Mutating a nanobody against a HigA2-like helix-turn-helix protein

The target was a HigA2-like helix-turn-helix domain-containing protein from Glomeromycetes, or possibly one domain of it. Its binding site was a mostly helical surface with adjoining loops, where hydrophobic side chains lay beside acidic ones.

Target sequence: MEKVIKRMTRPGYRRINQGLLPNATTEEKLKYQLCQNISRHTRENNLAEKELGKKLGIDQVKVEYILFAHINKLILGELVAYVDNLHIPLEIKISSQDGRPETTPHRTH

Starting binder, a 120-residue nanobody (VHH): QVQLQESGGGLVQPGGSLRLSCAASGSGFSKMILGWYRQDPGKGRELVALISVRGLTLYAGSVKGRFTISRDNAKNTVYLEMSSLKPEDTAVYYCNAFLIIGPNGNVEFWGQGTQVTVSS

In silico complex, binder last:
């Protein structure tokens, strides 16, 4: 009874999608894009939120910030680490795909 | 504690090239995400490039195709190879390192900056 009421009055804010502001910086745009890539990966691989948190070594609060794009609560470096750990391909064509004679150091899909 | 020290800045003509270096002291370099930021006079600091622990790279759109970030874990050094330099690339360039230390814990380190000036 009381447990349900307390949960409903506190946890809902993190599950509201945040949009990208009109004057977003390059860093804010990249954070937003990385959140979208993680969310897409989660959906495409049918990962439960608990499974995502376990894979990344993060708590549910951070999972919600990522999945609902609370980029002001997130650091670019940590998002890059999460994408790296999930082996999500990034759209960075010059360093990984563009005319190189050798294979890139680490690329998994 | 990690300390970051940039070098390689200077004055170059448009179309020229420079290589920035950032040497890290301390432990844990191979577990860090490394980056370069720049700051125009009178503006905020902005991202230029990042390189992940596994070697994935990310670039600002304005430098894509002209700049290359790389890392050498044996030398504790991150590099920025800059080519086809434009006057708009004139800025102080800062090295950045990011380390995750726990589920909700991280630390970030900054260098002192190195000036790059592109002028005819």
């Amino acid at each position: 009874m009381e447990k349900v009421i307390k949960r409903m009055t506190r946890p809902g804010y993190r599950r509201i999608n945040q949009g990208l502001l009109p004057n977003a910086t390059t860093e804010e745009k990249l954070k937003y894009q990385l959140c979208q890539n993680i969310s897409r990966h989660t959906r495409e691989n049918n990962l439960a939120e608990k499974e995502l948190g376990k894979k990344l070594g993060i708590d549910q609060v951070k999972v919600e910030y990522i999945l609902f794009a609370h980029i002001n609560k997130l650091i670019l470096g940590e998002l890059v680490a999460y994408v790296d750990n999930l082996h999500i391909p990034l759209e960075i064509k010059i360093s990984s795909q563009d005319g190189r004679p050798e294979t890139t150091p680490h690329r998994t899909h | 504690q990690v300390q970051l020290q940039e070098s390689g800045g200077g004055l170059v003509q448009p179309g020229g090239s420079l290589r920035l270096s950032c040497a890290a002291s301390g432990s844990g370099f191979s577990k860090m995400i490394l980056g370069w930021y720049r700051q125009d006079p009178g503006k905020g600091r902005e991202l230029v490039a990042l390189i992940s622990v596994r070697g994935l790279t990310l670039y600002a759109g304005s430098v894509k195709g002209r700049f290359t970030i790389s890392r050498d874990n044996a030398k504790n050094t991150v590099y920025l190879e800059m080519s086809s330099l434009k006057p708009e690339d004139t800025a102080v360039y800062y090295c950045n390192a990011f380390l995750i230390i726990g589920p909700n814990g991280n630390v970030e380190f900054w260098g002192q900056g190195t000036q790059v000036t592109v002028s005819s």

Numbering runs sequentially along each chain and follows no antibody scheme. All structures and changes in binding were computed, not measured.

In the starting model, the binder's CDR1 loop placed I33 against target V80 and A81, while framework L47 and CDR2 L50 met target L76. Also in CDR2, S52 and the backbone of R54 hydrogen-bonded to target D84, and L58 rested on target L30. From CDR3, F98 and I100 covered parts of the target between I75 and A81, and N104 hydrogen-bonded to target D59.

The first candidate, I33S+Y59M, was predicted to hurt binding. In CDR1, the small, polar serine gave up isoleucine's packing against target V80 and A81 and only grazed G77. In CDR2, M59 brushed target I94, where tyrosine had made no lasting contact. The pose shifted, and binder R54 gained a hydrogen bond to the target D84 backbone. Lost hydrophobic packing was a plausible cost, although the mutations were not tested separately. The start remained the running best.

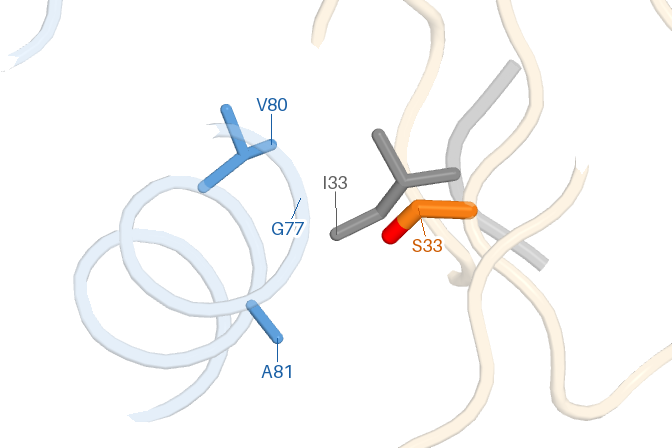
Binder mutation I33S beside target G77, V80 and A81, with the old side chain gray, the new one orange and target residues blue. Only one of the repeated predictions is pictured each time, with dashes for its possible hydrogen bonds; the text goes by what most predictions agree on, which may be fewer bonds.

The binder with R54K+F98N+N104S was predicted to outbind the running best. In CDR2, K54 kept the backbone hydrogen bond to target D84 and also bonded to that residue's own backbone, while arginine's contacts with target H87 and H106 disappeared. In CDR3, N98 only skimmed target I75 and G77, where phenylalanine had packed, and S104 lost the bond to target D59. As the pose shifted, binder I100 gained target G77 and binder P103 gained target I58, though binder I33 left A81 and binder L47 left L76. The new seating may have outweighed these losses. All three mutations were carried forward.

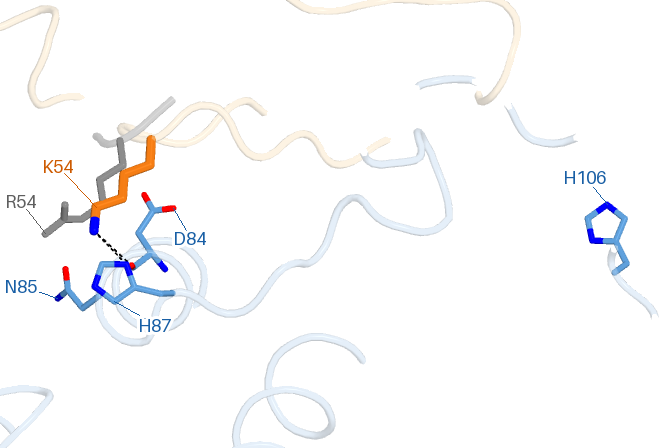
Binder mutation R54K with target D84, N85, H87 and H106.

Set against the running best, the T57Y+I100L variant showed far inferior predicted binding. T57 in CDR2 had no regular partner, whereas I100 in CDR3 lay against target G77 and E78. The variant could not be placed reliably, so its contacts could not show whether the bulky tyrosine or the differently branched leucine was responsible. Neither was kept.

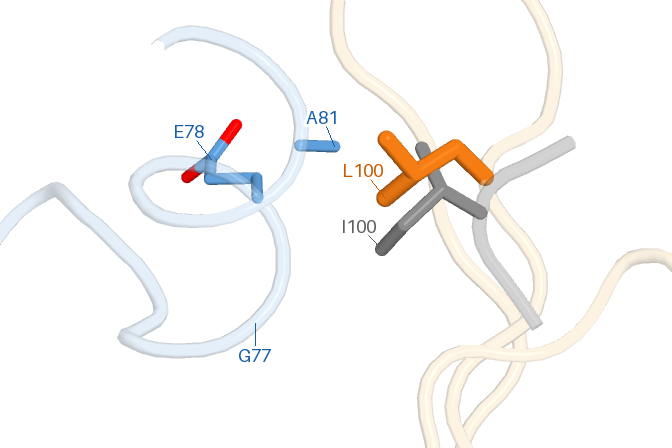
Binder mutation I100L with target G77, E78 and A81.

Y59V+P103I seemed, in the model, to hurt binding. At CDR3 position 103, isoleucine retained proline's contact with target I58 and added D59. However, V59 lost tyrosine's light touch on target L30 and I94, and binder I33 came away from target V80. Proline restricts the backbone, so replacing it may also have loosened the loop. The pair was dropped.

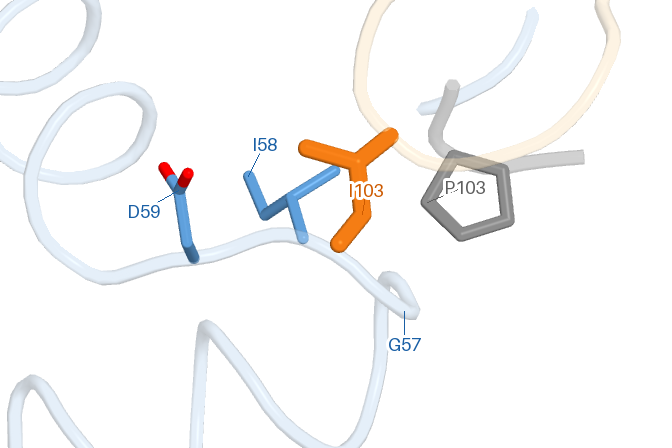
Binder mutation P103I with target G57, I58 and D59.

The bottom line on I33M+T57A was poorer predicted binding. Methionine met target G77 and V80 as isoleucine had, and binder position 57 stayed out of steady contact. The pose moved, bringing binder L58 onto target L34 and binder K64 onto target I94, but breaking the backbone hydrogen bond from binder V53 to target D84. That bond may have mattered more than the added packing. The running best stood.

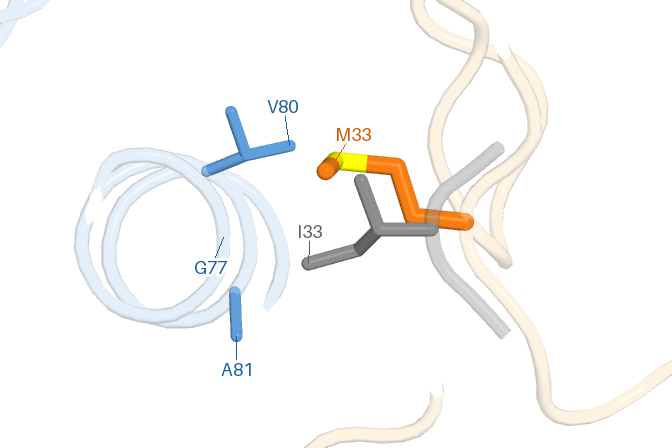
Binder mutation I33M with target G77, V80 and A81.

The predicted affinity conferred by S52D+L56F trailed far behind that of the running best. In CDR2, S52 had hydrogen-bonded to target D84 and L56 had leaned on target V83. No dependable pose emerged afterward. An aspartate facing D84 would be expected to repel it, although crowding by the phenylalanine could also have contributed. Both were discarded.

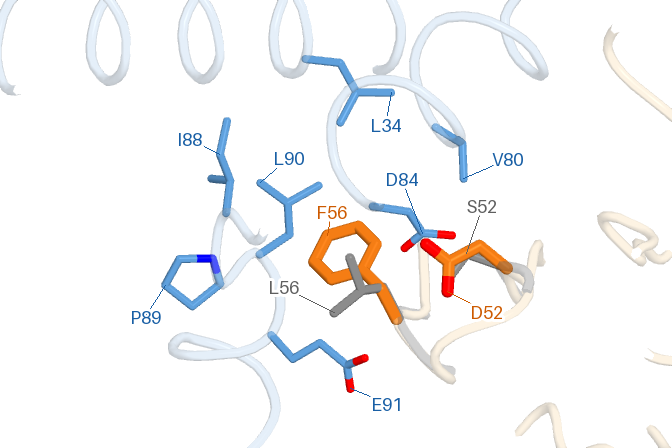
Binder mutations S52D+L56F laid onto the earlier design's pose, near target L34, V80, D84 and L90.

The T57K+L58F change helped binding in the model. Binder L58 had been only loosely touching target L30, L34 and V80, whereas phenylalanine packed against them and reached L90 too. Its CDR2 neighbor K57 just grazed target L90, where threonine had had no stable contact. The larger ring probably filled this hydrophobic patch better, though the lysine's share was unknown. This candidate became the running best.

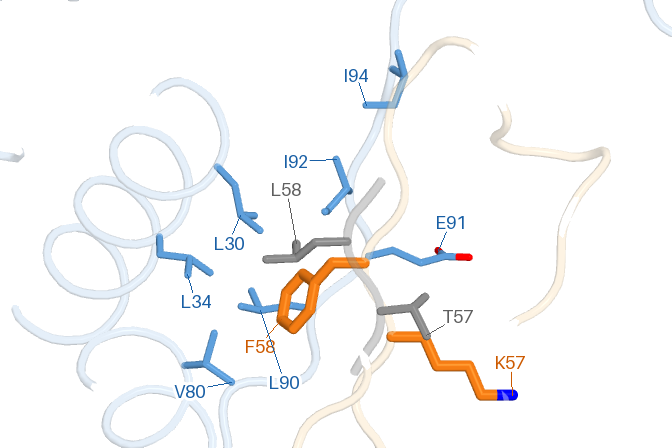
Binder mutations T57K+L58F with target L30, L34, V80 and L90.

The binder with G28T+S104G roughly matched the running best in predicted binding. CDR1 position 28 made no lasting contact with either residue. Binder S104 by now hydrogen-bonded to target K62 and, through its backbone, to target E78. Glycine kept only the backbone bond, suggesting that the serine hydroxyl contributed little. Neither mutation was adopted.

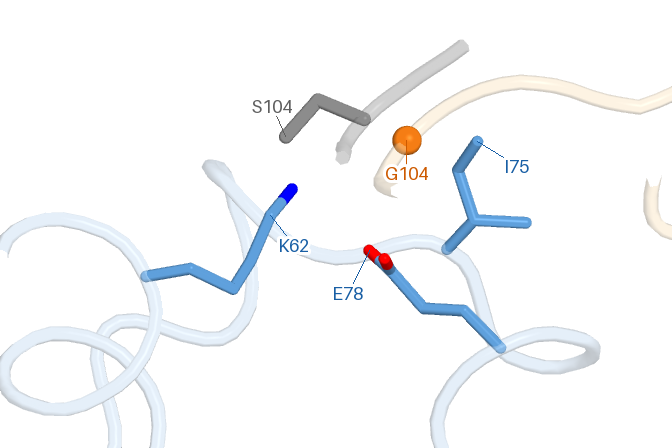
Binder mutation S104G with target K62, I75 and E78.

When L56Q+Y59L was compared with the running best, its computed binding was far inferior. Binder L56 had lightly touched target V83, D84 and I88, and binder Y59 had no consistent partner. Polar glutamine may have suited that largely hydrophobic spot poorly, or the tyrosine may have supported the nanobody's own structure. With no trustworthy pose, the cause stayed open, and the pair was set aside.

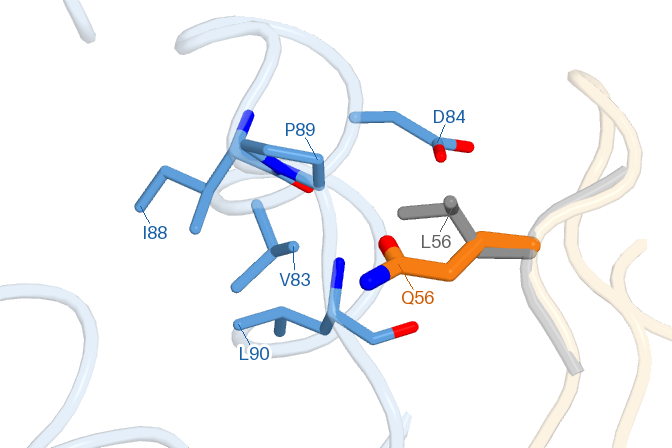
Binder mutation L56Q laid onto the earlier design's pose, near target V83, D84, I88 and L90.

I100H+G105N appeared to help binding in the prediction. In CDR3, I100 had been resting on target G77, whereas histidine lay against target E78, A81 and Y82. A flat, polar ring plausibly suited a spot with both acidic and aromatic neighbors. Binder N105 brushed target I75 as glycine had, and binder N106 gained packing against target G77. The asparagine may have helped shape the loop, so the credit belonged to the pair, and both were carried forward.

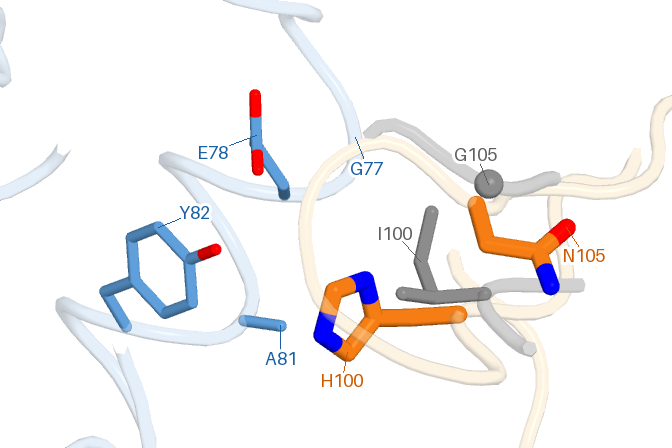
Binder mutations I100H+G105N with target G77, E78, A81 and Y82.

For K54L+F58L, the verdict was essentially unaffected binding in the model. L54 preserved the packing and its own backbone's bond to target D84, but lost lysine's bonds to the D84 backbone and target H87. L58 still met target L30 and L34. Binder L47 gained target L30, while binder N106 lost target I75. Leucines thus seemed tolerable at both positions in this setting, a caution against crediting the earlier gain to phenylalanine alone. K54 and F58 stayed.

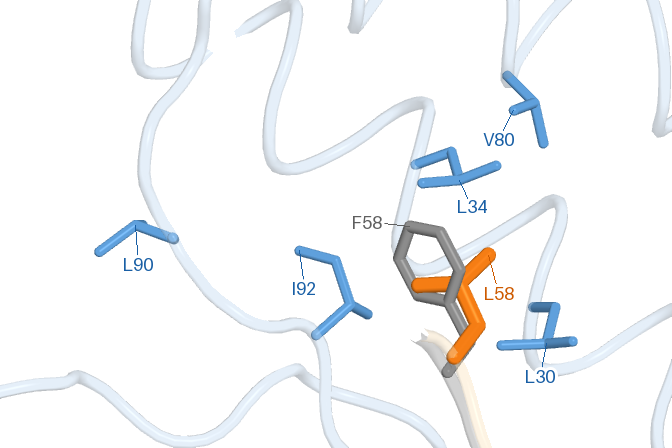
Binder mutation F58L with target L30, L34, V80 and L90.

The modelled affinity with I33L+N106L fell far short of that of the running best. L33 held target V80 but lost G77, while L106 in CDR3 met target I75 and G77 as asparagine had. Elsewhere, binder L50 lost target V80, and binder H100 lost target A81 and Y82. These substitutions of similar size apparently disturbed the neighboring packing, and neither was kept.

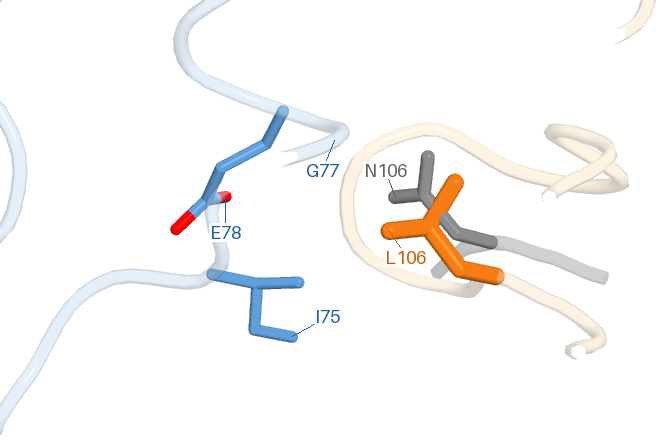
Binder mutation N106L with target I75, G77 and E78.

The S52R+S104R change was predicted to hurt binding greatly. Binder S52 had bonded to target D84, and binder S104 to target K62 and E78, but the variant found no convincing placement. Although arginine complements acidic residues, it may have been too large at position 52, and at 104 it may have been repelled by target K62. Both serines were retained.

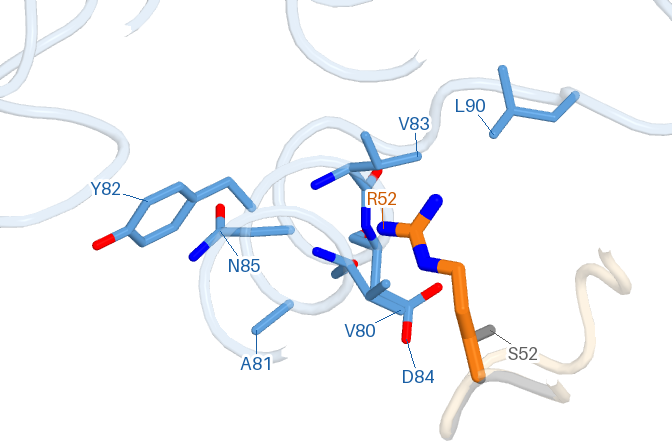
Binder mutation S52R laid onto the earlier design's pose, near target V80, A81, V83 and D84.

The binder with F58I+H100I underperformed the running best in the model. Its I58 reached target L30 but no longer L34, and its I100 sat on target G77 and E78, giving up A81 and Y82. Binder L47 also lost target T26, and binder N106 lost target G77. Isoleucine seemed to cover these patches less well than the rings had, and the candidate was dropped.

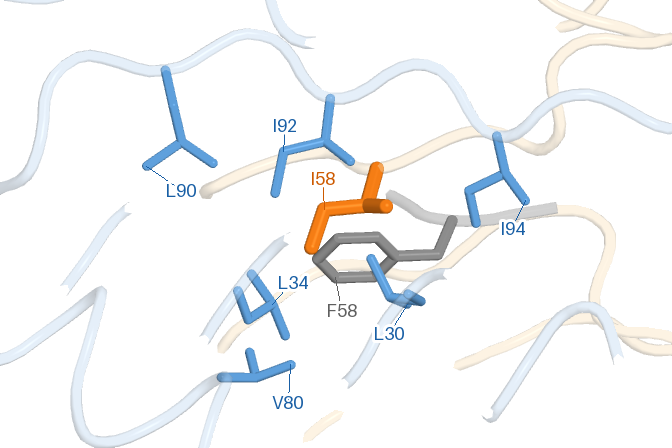
Binder mutation F58I with target L30, L34, V80 and L90.

Against the running best, L50Y+K54E+L56I was computed to have far inferior binding. In CDR2, L50 had packed against target L76 and V80, K54 had bonded to target D84 and H87, and L56 had met target L90. The new pose was too uncertain to interpret. Repulsion between glutamate and target D84 was one possible cause, and crowding by tyrosine another. None of these was kept.

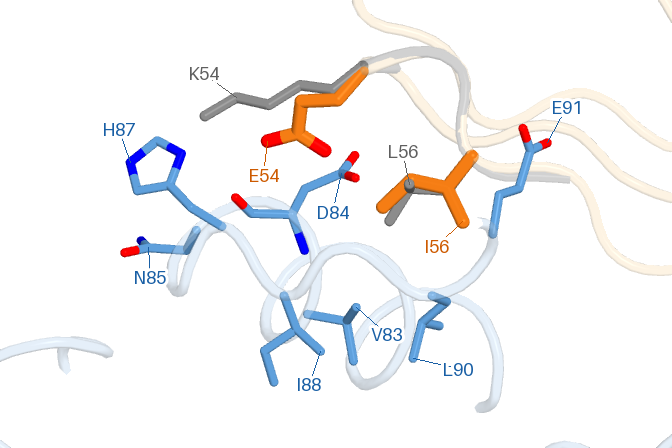
Binder mutations K54E+L56I laid onto the earlier design's pose, near target V83, D84, H87 and L90.

The result for S104R+N105L was much poorer predicted binding. The hydrogen bonds from binder S104 to target K62 and E78, and the light touch of binder N105 on target I75, gave way to an unresolved pose. Arginine's bulk and charge near target K62 were again suspects, though it was never tried alone. The running best was unchanged.

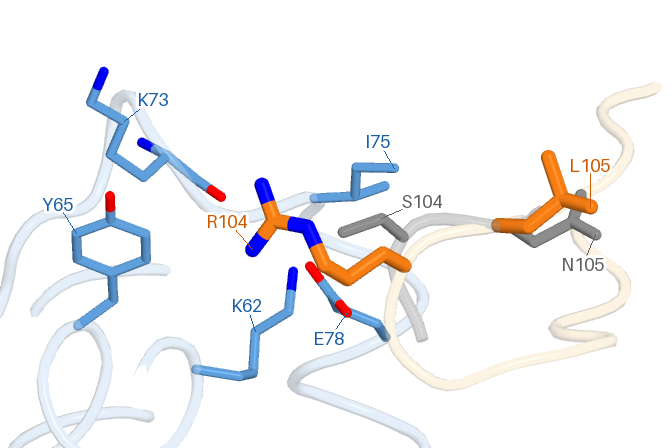
Binder mutations S104R+N105L laid onto the earlier design's pose, near target K62, K73, I75 and E78.

The overall best design carried R54K+T57K+L58F+F98N+I100H+N104S+G105N. It was predicted to bind far better than the start, and its interface was modelled with confidence.

Final sequence: QVQLQESGGGLVQPGGSLRLSCAASGSGFSKMILGWYRQDPGKGRELVALISVKGLKFYAGSVKGRFTISRDNAKNTVYLEMSSLKPEDTAVYYCNANLHIGPSNNVEFWGQGTQVTVSS

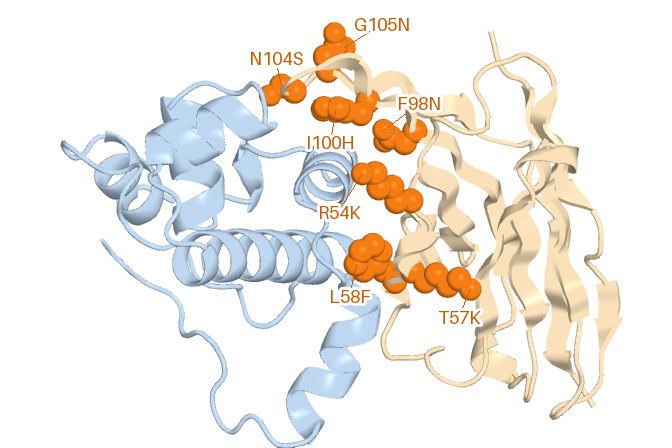
The whole final complex, with the target pale blue, the binder pale orange and side chains that differ from the start as orange spheres.

The predictions favored a binder whose CDR2 held target D84 through a small hydrogen-bonding serine at 52 and the backbone at 53 and 54, with lysine or leucine acceptable at 54. Around that anchor they favored hydrophobic packing: binder I33 on target G77 and V80, L50 on target L76 and V80, L56 on target L90, and phenylalanine or leucine at 58 on target L30 and L34. In CDR3, they favored histidine at 100 against target E78, A81 and Y82, proline at 103 on target I58, a small residue at 104 with its backbone bonded to target E78, and asparagine at 106 beside target I75 and G77.

They disfavored candidates that put a charge at binder position 52, an acid at 54 or arginine at 104, and those that replaced binder I33, L56 or Y59, even though that tyrosine made little contact. Because the mutations always came in groups, each of these preferences remained an inference.